# Editing a minibinder against ribosome-binding factor A

The target is ribosome-binding factor A from Anaerofustis, possibly a single domain of it: MGYRIERVNELIKNELSLLIELELNDPRLKEAIISVVRVKATPDLKYAKVYVSVMGENNKKEEIIGVLDKAKGFLRKSIAKVLNTRNTPELIFELDNSLDYAMHIDEVLAGLDIKDDEYDR

The starting design is a 63-residue minibinder: DDEDEEEEEKRIREAFKELKKKFKKKAERMLKKGKISREEAEIKVDFTMRRYEEIFRSKLEQQ

Modelled complex:
Amino acid sequence: MGYRIERVNELIKNELSLLIELELNDPRLKEAIISVVRVKATPDLKYAKVYVSVMGENNKKEEIIGVLDKAKGFLRKSIAKVLNTRNTPELIFELDNSLDYAMHIDEVLAGLDIKDDEYDR
Amino acid sequence: DDEDEEEEEKRIREAFKELKKKFKKKAERMLKKGKISREEAEIKVDFTMRRYEEIFRSKLEQQ
């Protein structure tokens, strides 16, 4: 358990962030801002809850979760390639509101000050 | 061998640059449509950009 489970959570989070944007071709995913906020795998690695923030109208948020649910087999198989564990967790997607909550924190305003020449990158 | 590693780094850099641009364009479209506030777009885009930077650095270390 220890620090290894935290590393598994980070690996899943990172790979899902890329897979959702790069490997899933459903057009509904390309018309939404989807962020993988947090992953919590169970210690036995049987399940991993994936908390997803979706920007847009509420009815679109549930639609996006449905798209991810349909793709969870493909996503799990792709994650298995990067994990060095005996088992790959089954994925459970849930909506997350933590980014909306963070809008009321001063750190949000500090982030708005970072507007420079990133356009060239 | 060195050329293969440098080409892979270049592919990763370009992929992340394109990914960042896609997110900025998404946010701009949603702002124009009035679906989100400017504050919402900047918060979620910033969060995602920081996530992509972490992933980018992790991918370079995997080489």

The site on the target combines a helix bearing Lys13, Ser17, Leu18 and Glu21, a stretch from Leu29 to Ala32, and strands carrying Ile33 through Val37 and Met55. Leu99, Asp100 and Met103 add another helical surface. The binder brings two helices joined by a loop.

All structures and outcomes here are computed: a prediction, not an assay, decides how each variant compares with the best design so far.

## 1. Y52A

Q: Is Y52A harmful or helpful?

A: Harmful, the prediction suggests. The edit cuts a large aromatic side chain in the binder's second helix down to a methyl group. Neither version can be placed reliably on the target, so contacts cannot explain the loss. The starting design stays.

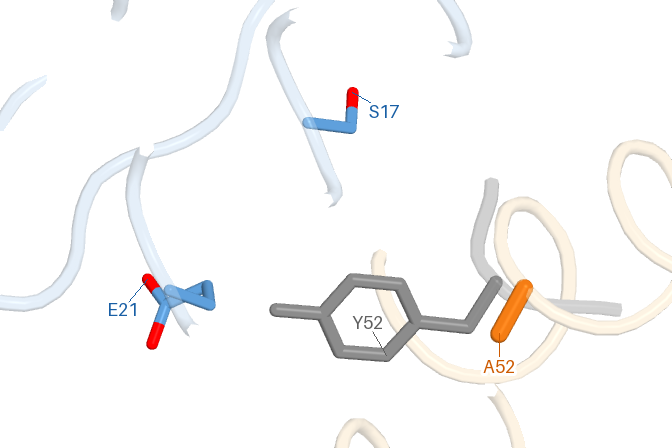
Y52A near target Ser17 and Glu21, with the old side chain gray, the new one orange and target residues blue. Throughout, dashed lines are the polar contacts of just the one model drawn; the discussion ignores those that don't recur across predictions.

## 2. I43V

Q: How would I43V change the interaction with the target?

A: It likely wouldn't change it, as modelled. Valine keeps this second-helix position branched and hydrophobic, with one carbon fewer. The binder's placement remains uncertain, and Ile43 stays.

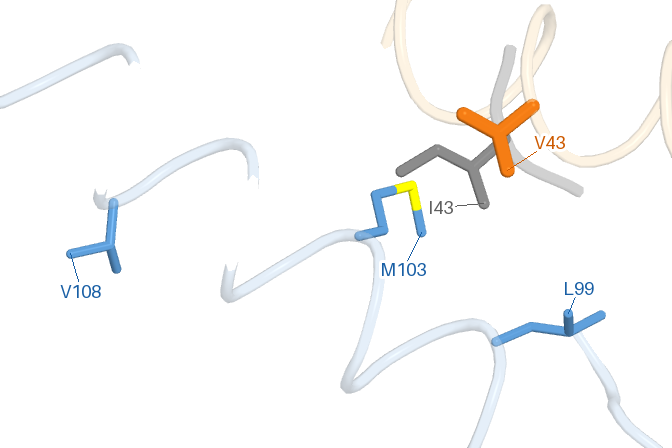
I43V with target Leu99, Met103 and Val108.

## 3. M30L

Q: Suppose M30L were introduced into the binder. What would happen to its binding?

A: It is predicted to improve. The binder now takes up a defined position, with Leu30 in its first helix resting against target Glu31, Ala32 and Ile33. Leucine is less flexible than methionine and may fit this surface more neatly, though there are no reliable earlier contacts to compare. M30L is carried forward.

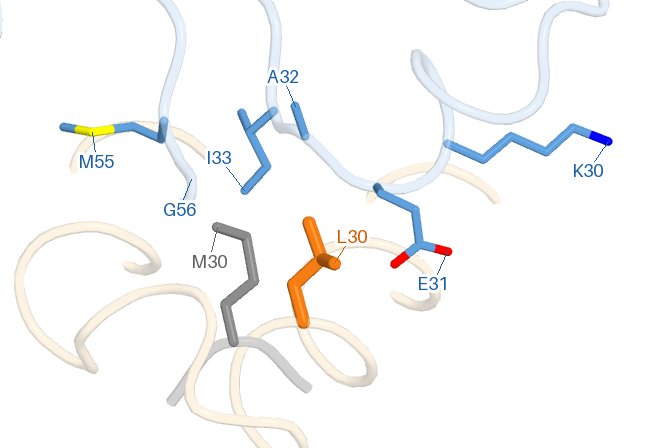
M30L with target Lys30 through Ile33, Met55 and Gly56.

## 4. F16N

Q: Does F16N weaken or strengthen binding to the target?

A: It weakens predicted binding. Phe16, in the binder's first helix, lies against target Leu18. With asparagine there, the binder's placement becomes uncertain again, plausibly because a small polar amide cannot cover a leucine as the ring does. Phe16 stays.

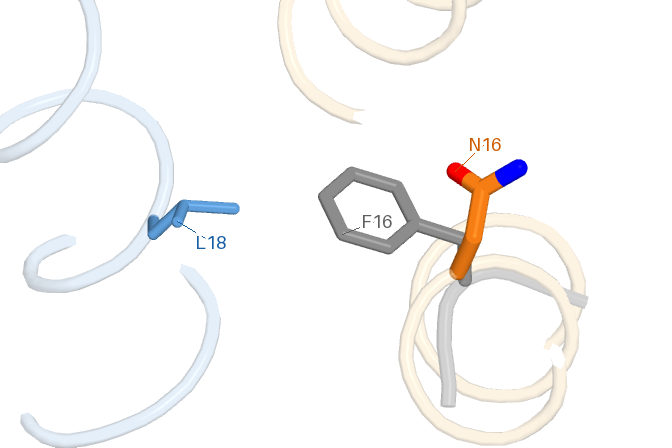
F16N beside target Leu18.

## 5. T48N

Q: Is T48N harmful or helpful?

A: Helpful, by a large computed margin. Thr48, in the binder's second helix, only grazes target Ser35. Asn48 sits against that serine and hydrogen-bonds to it and to the backbone of target Ile34. The longer amide probably reaches polar groups on the strand that threonine cannot.

Elsewhere, binder Lys44 leaves target Ile33, gains a hydrogen bond to the Val54 backbone and a salt bridge with Asp100, and approaches the like-charged Lys61. Binder Lys35 loses touch with target Glu57. The best design so far becomes M30L+T48N.

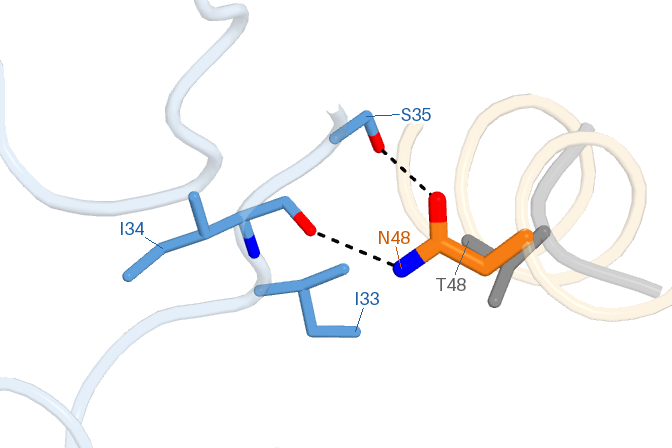
T48N with target Ile33, Ile34 and Ser35.

## 6. E18R

Q: How would E18R change the interaction with the target?

A: No real change is expected. Neither side chain at this first-helix position keeps in contact with the target, which may be why reversing the charge is tolerated. Binder Lys44 loses its bond to the target's Val54 backbone but also moves away from target Lys61. The edit is not kept.

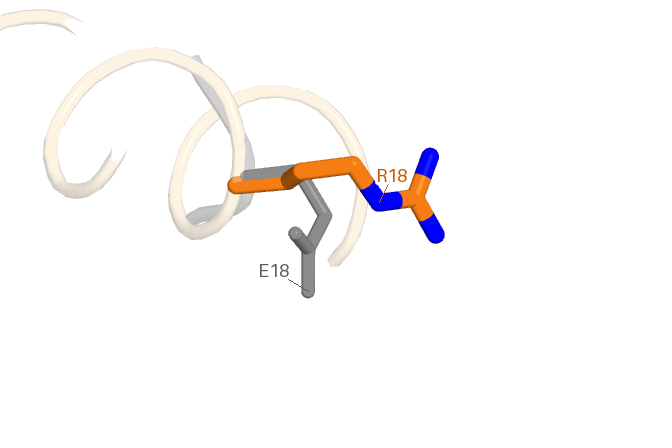
E18R, with the old binder laid onto the new pose and no target residue near enough to draw.

## 7. F23V

Q: Suppose F23V were introduced. What would happen to binding?

A: It would probably weaken, according to the prediction. Phe23, in the binder's first helix, leans on target Glu21 and Ile33. Valine touches the same residues but presumably fills the space less fully. Binder Leu30 also loses target Ala32, and new contacts from binder Lys26 and Lys35 do not make up the difference. Phe23 stays.

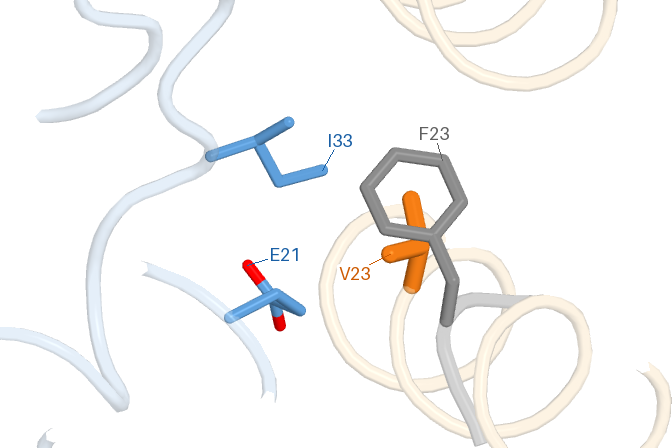
F23V with target Glu21 and Ile33.

## 8. R51L

Q: Does R51L weaken or strengthen binding to the target?

A: It weakens modelled binding. Arg51, in the binder's second helix, hydrogen-bonds to target Ser17 and the Val36 backbone, while lying against Lys13 despite their shared positive charge. Leucine only brushes these residues, and contacts along the binder's first helix shift too. In this design, the lost hydrogen bonds may outweigh any relief from charge repulsion. Arg51 stays.

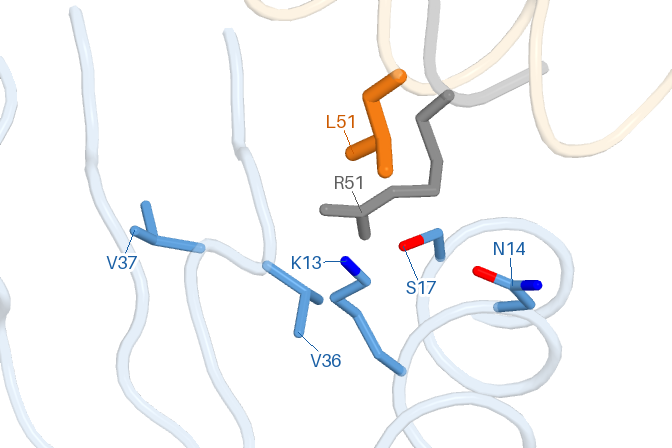
R51L with target Lys13, Asn14, Ser17, Val36 and Val37.

## 9. K44A

Q: Is K44A harmful or helpful?

A: Helpful, going by the prediction. Lys44, in the binder's second helix, looks well connected: it hydrogen-bonds to target Ser53 and the Val54 backbone, touches Met55 and Leu99, and forms a salt bridge with Asp100. It also sits near the positive charge of target Lys61.

Alanine simply nestles against target Ile33 and Met55. Binder Lys26 and Leu30 pick up contact with target Ile33, and binder Ile43 with target Leu99, although binder Asn48 loses its bond to target Ile34 and its packing against Ser35. A small side chain may let the hydrophobic surfaces meet without the cost of burying a charge. The best design so far becomes M30L+K44A+T48N.

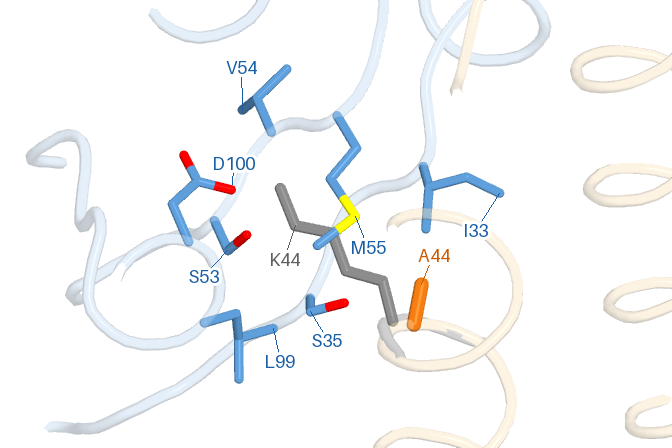
K44A with target Ile33, Ser35, Ser53, Val54, Met55, Leu99 and Asp100.

## 10. F47E

Q: How would F47E change the interaction with the target?

A: It is predicted to weaken it greatly. Phe47, in the binder's second helix, covers target Ser35, Val36 and Leu99. Glutamate makes no lasting contact, probably because a charged group is poorly suited to this largely nonpolar patch. Binder Phe23 also loses target Glu21, and binder Arg51 its hydrogen bond to target Ser17. Phe47 stays.

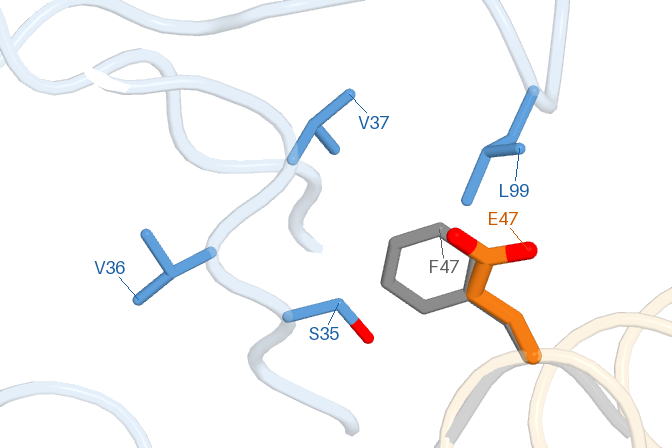
F47E with target Ser35, Val36, Val37 and Leu99.

## 11. E39K

Q: Suppose E39K were introduced. What would happen to binding?

A: Probably little change at all, as computed. Early in the binder's second helix, glutamate and lysine both rest against target Met103. That contact likely uses the carbon stem of the side chain, whatever charge sits at its tip. Glu39 stays.

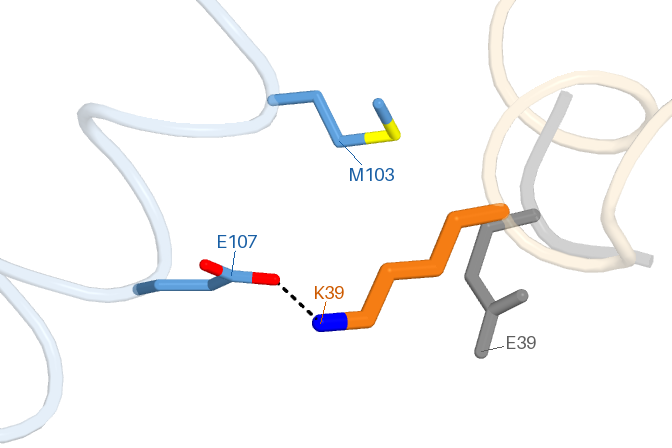
E39K with target Met103 and Glu107.

## 12. K59R

Q: Does K59R weaken or strengthen binding to the target?

A: Neither; predicted binding is steady. Lys59, late in the binder's second helix, skims target Leu18, whereas arginine forms a salt bridge with target Glu15. A charge pair at the edge of an interface competes with water, which may explain the lack of benefit. The edit is not kept.

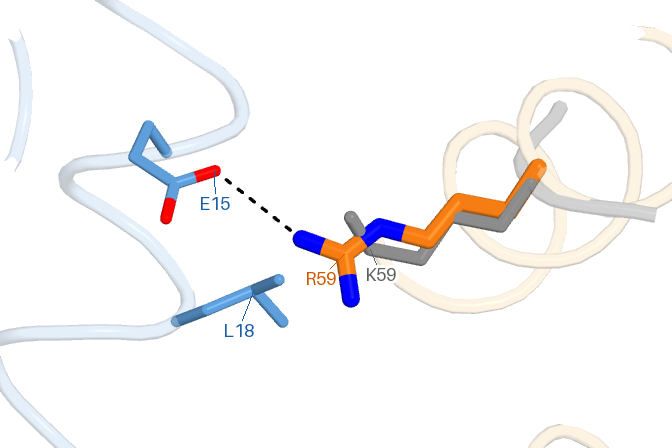
K59R with target Glu15 and Leu18.

## 13. L30F

Q: Is L30F harmful or helpful?

A: Harmful, as modelled. Phenylalanine meets target Glu31, Ala32 and Ile33 just as leucine does, but its first-helix neighbors suffer. Binder Phe23 loses target Glu21, binder Lys26 its hydrogen bond to the target's Leu29 backbone, and binder Arg29 its salt bridge with target Glu31. The bulkier ring may nudge the helix out of place. Leu30 stays.

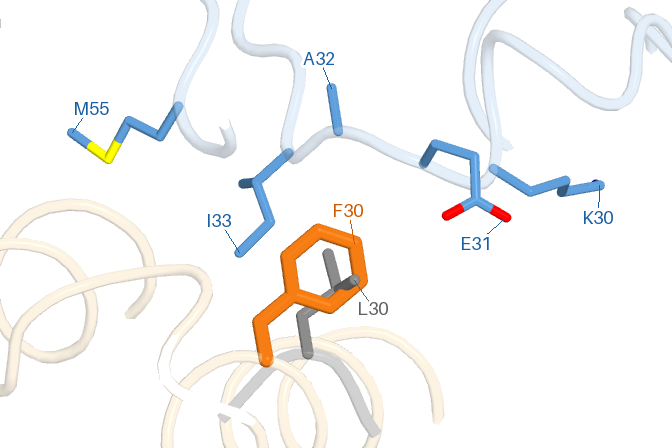
L30F with target Lys30 through Ile33 and Met55.

## 14. F47M

Q: How would F47M change the interaction with the target?

A: It would be expected to weaken it. Methionine keeps the ring's contact with target Leu99 and reaches Val37, but gives up Ser35 and Val36. Together with F47E, this suggests that the position needs both a hydrophobic side chain and the broad, flat shape of a ring. Phe47 stays.

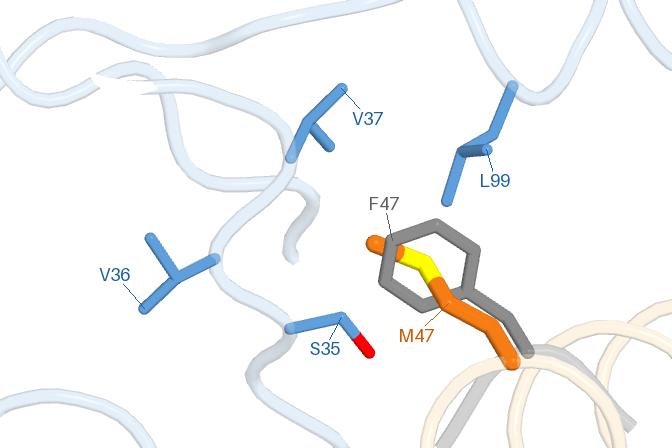
F47M with target Ser35, Val36, Val37 and Leu99.

## 15. I43V

Q: Suppose I43V were introduced now, on top of M30L+K44A+T48N. What would happen to binding?

A: Again, little change is predicted. Binder Ile43 touches target Met55, Leu99 and Met103. The shorter valine lets go of Met55 but holds the others, which appears to be enough. Ile43 stays.

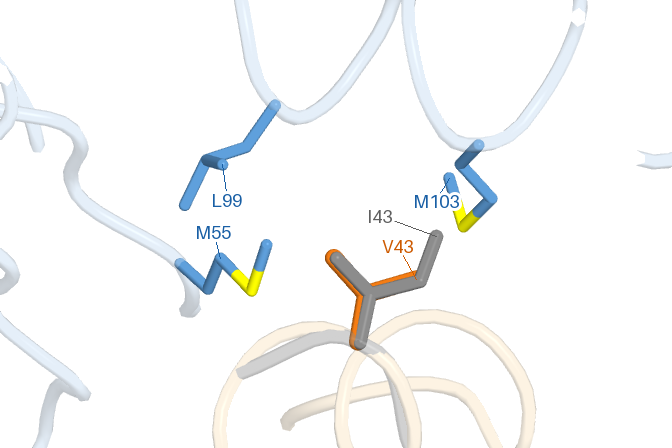
I43V with target Met55, Leu99 and Met103.

## 16. Q62N

Q: Does Q62N weaken or strengthen binding to the target?

A: Neither; computed binding holds steady. Gln62, near the binder's C-terminus, makes only a glancing contact with target Arg7. The shorter asparagine has no regular partner, but there is probably little to lose here. The edit is not kept.

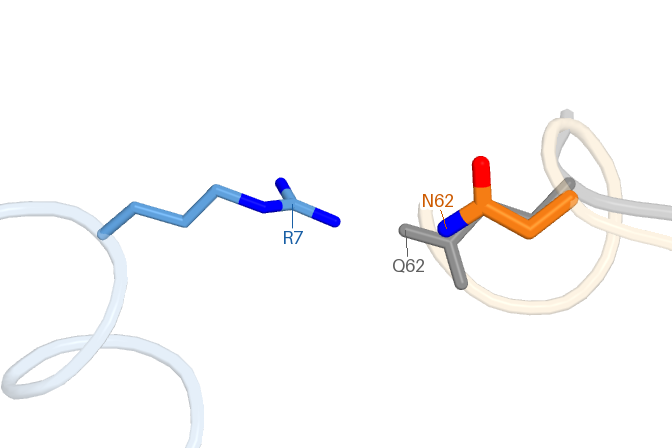
Q62N near target Arg7.

## 17. I43M

Q: Is I43M harmful or helpful?

A: Neither, the prediction suggests. Like valine, methionine keeps target Leu99 and Met103 and loses Met55. This patch seems to accept hydrophobic side chains of several shapes. Ile43 stays.

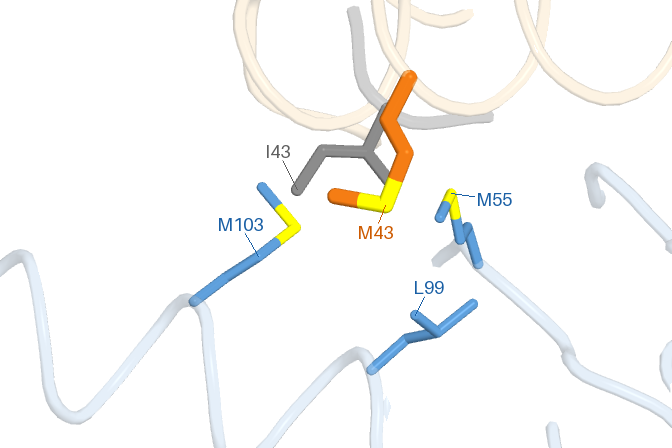
I43M with target Met55, Leu99 and Met103.

## 18. R51L

Q: How would R51L change the interaction now that the binder carries Ala44?

A: It likely wouldn't change it, as modelled. Leucine again gives up the hydrogen bonds to target Ser17 and Val36, only grazing them along with Lys13 and Asn14. Binder Glu40 also loses target Met103.

The same edit fares worse in variant 8, before K44A. Perhaps the packing around binder Ala44 makes Arg51 less necessary, though the contacts do not settle this. The edit is not kept.

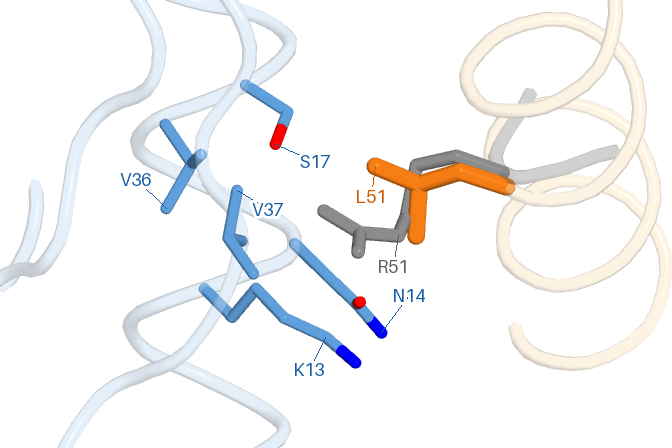
R51L with target Lys13, Asn14, Ser17, Val36 and Val37.

## What this target wants from a binder

The best design overall is M30L+K44A+T48N: DDEDEEEEEKRIREAFKELKKKFKKKAERLLKKGKISREEAEIAVDFNMRRYEEIFRSKLEQQ

Its predicted binding is far better than that of the starting design, and its interface is modelled with confidence.

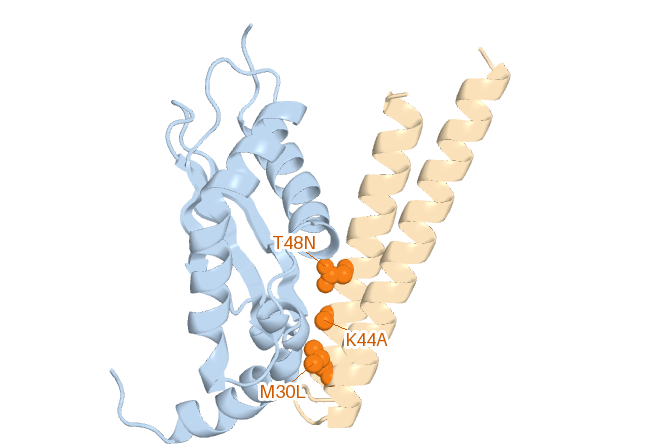
The final complex, with the target pale blue, the binder pale orange and side chains that differ from the start as orange spheres.

On the binder's first helix, the predictions favor hydrophobic side chains of suitable size: Phe16 against target Leu18, Phe23 against target Glu21 and Ile33, and Leu30 against target Glu31 through Ile33. Leucine does better there than methionine or phenylalanine. Around them, binder Lys26 pairs with target Glu21, and binder Arg29, Lys33 and Lys35 with target Glu31, though no variant edits those positions.

On the second helix, they favor the ring of Phe47 over target Ser35, Val36 and Leu99, a small Ala44 against target Ile33 and Met55, and Asn48 hydrogen-bonding to target Ser35. Binder position 43 accepts isoleucine, valine or methionine, while Arg51 outperforms leucine only before Ala44 is in place.

The predictions argue against replacing the phenylalanines at binder positions 16, 23 and 47, above all with a negative charge at 47, and against a ring at 30 or a lysine at 44. The edits tried at 18, 39, 59 and 62 make little difference, even when one adds a salt bridge.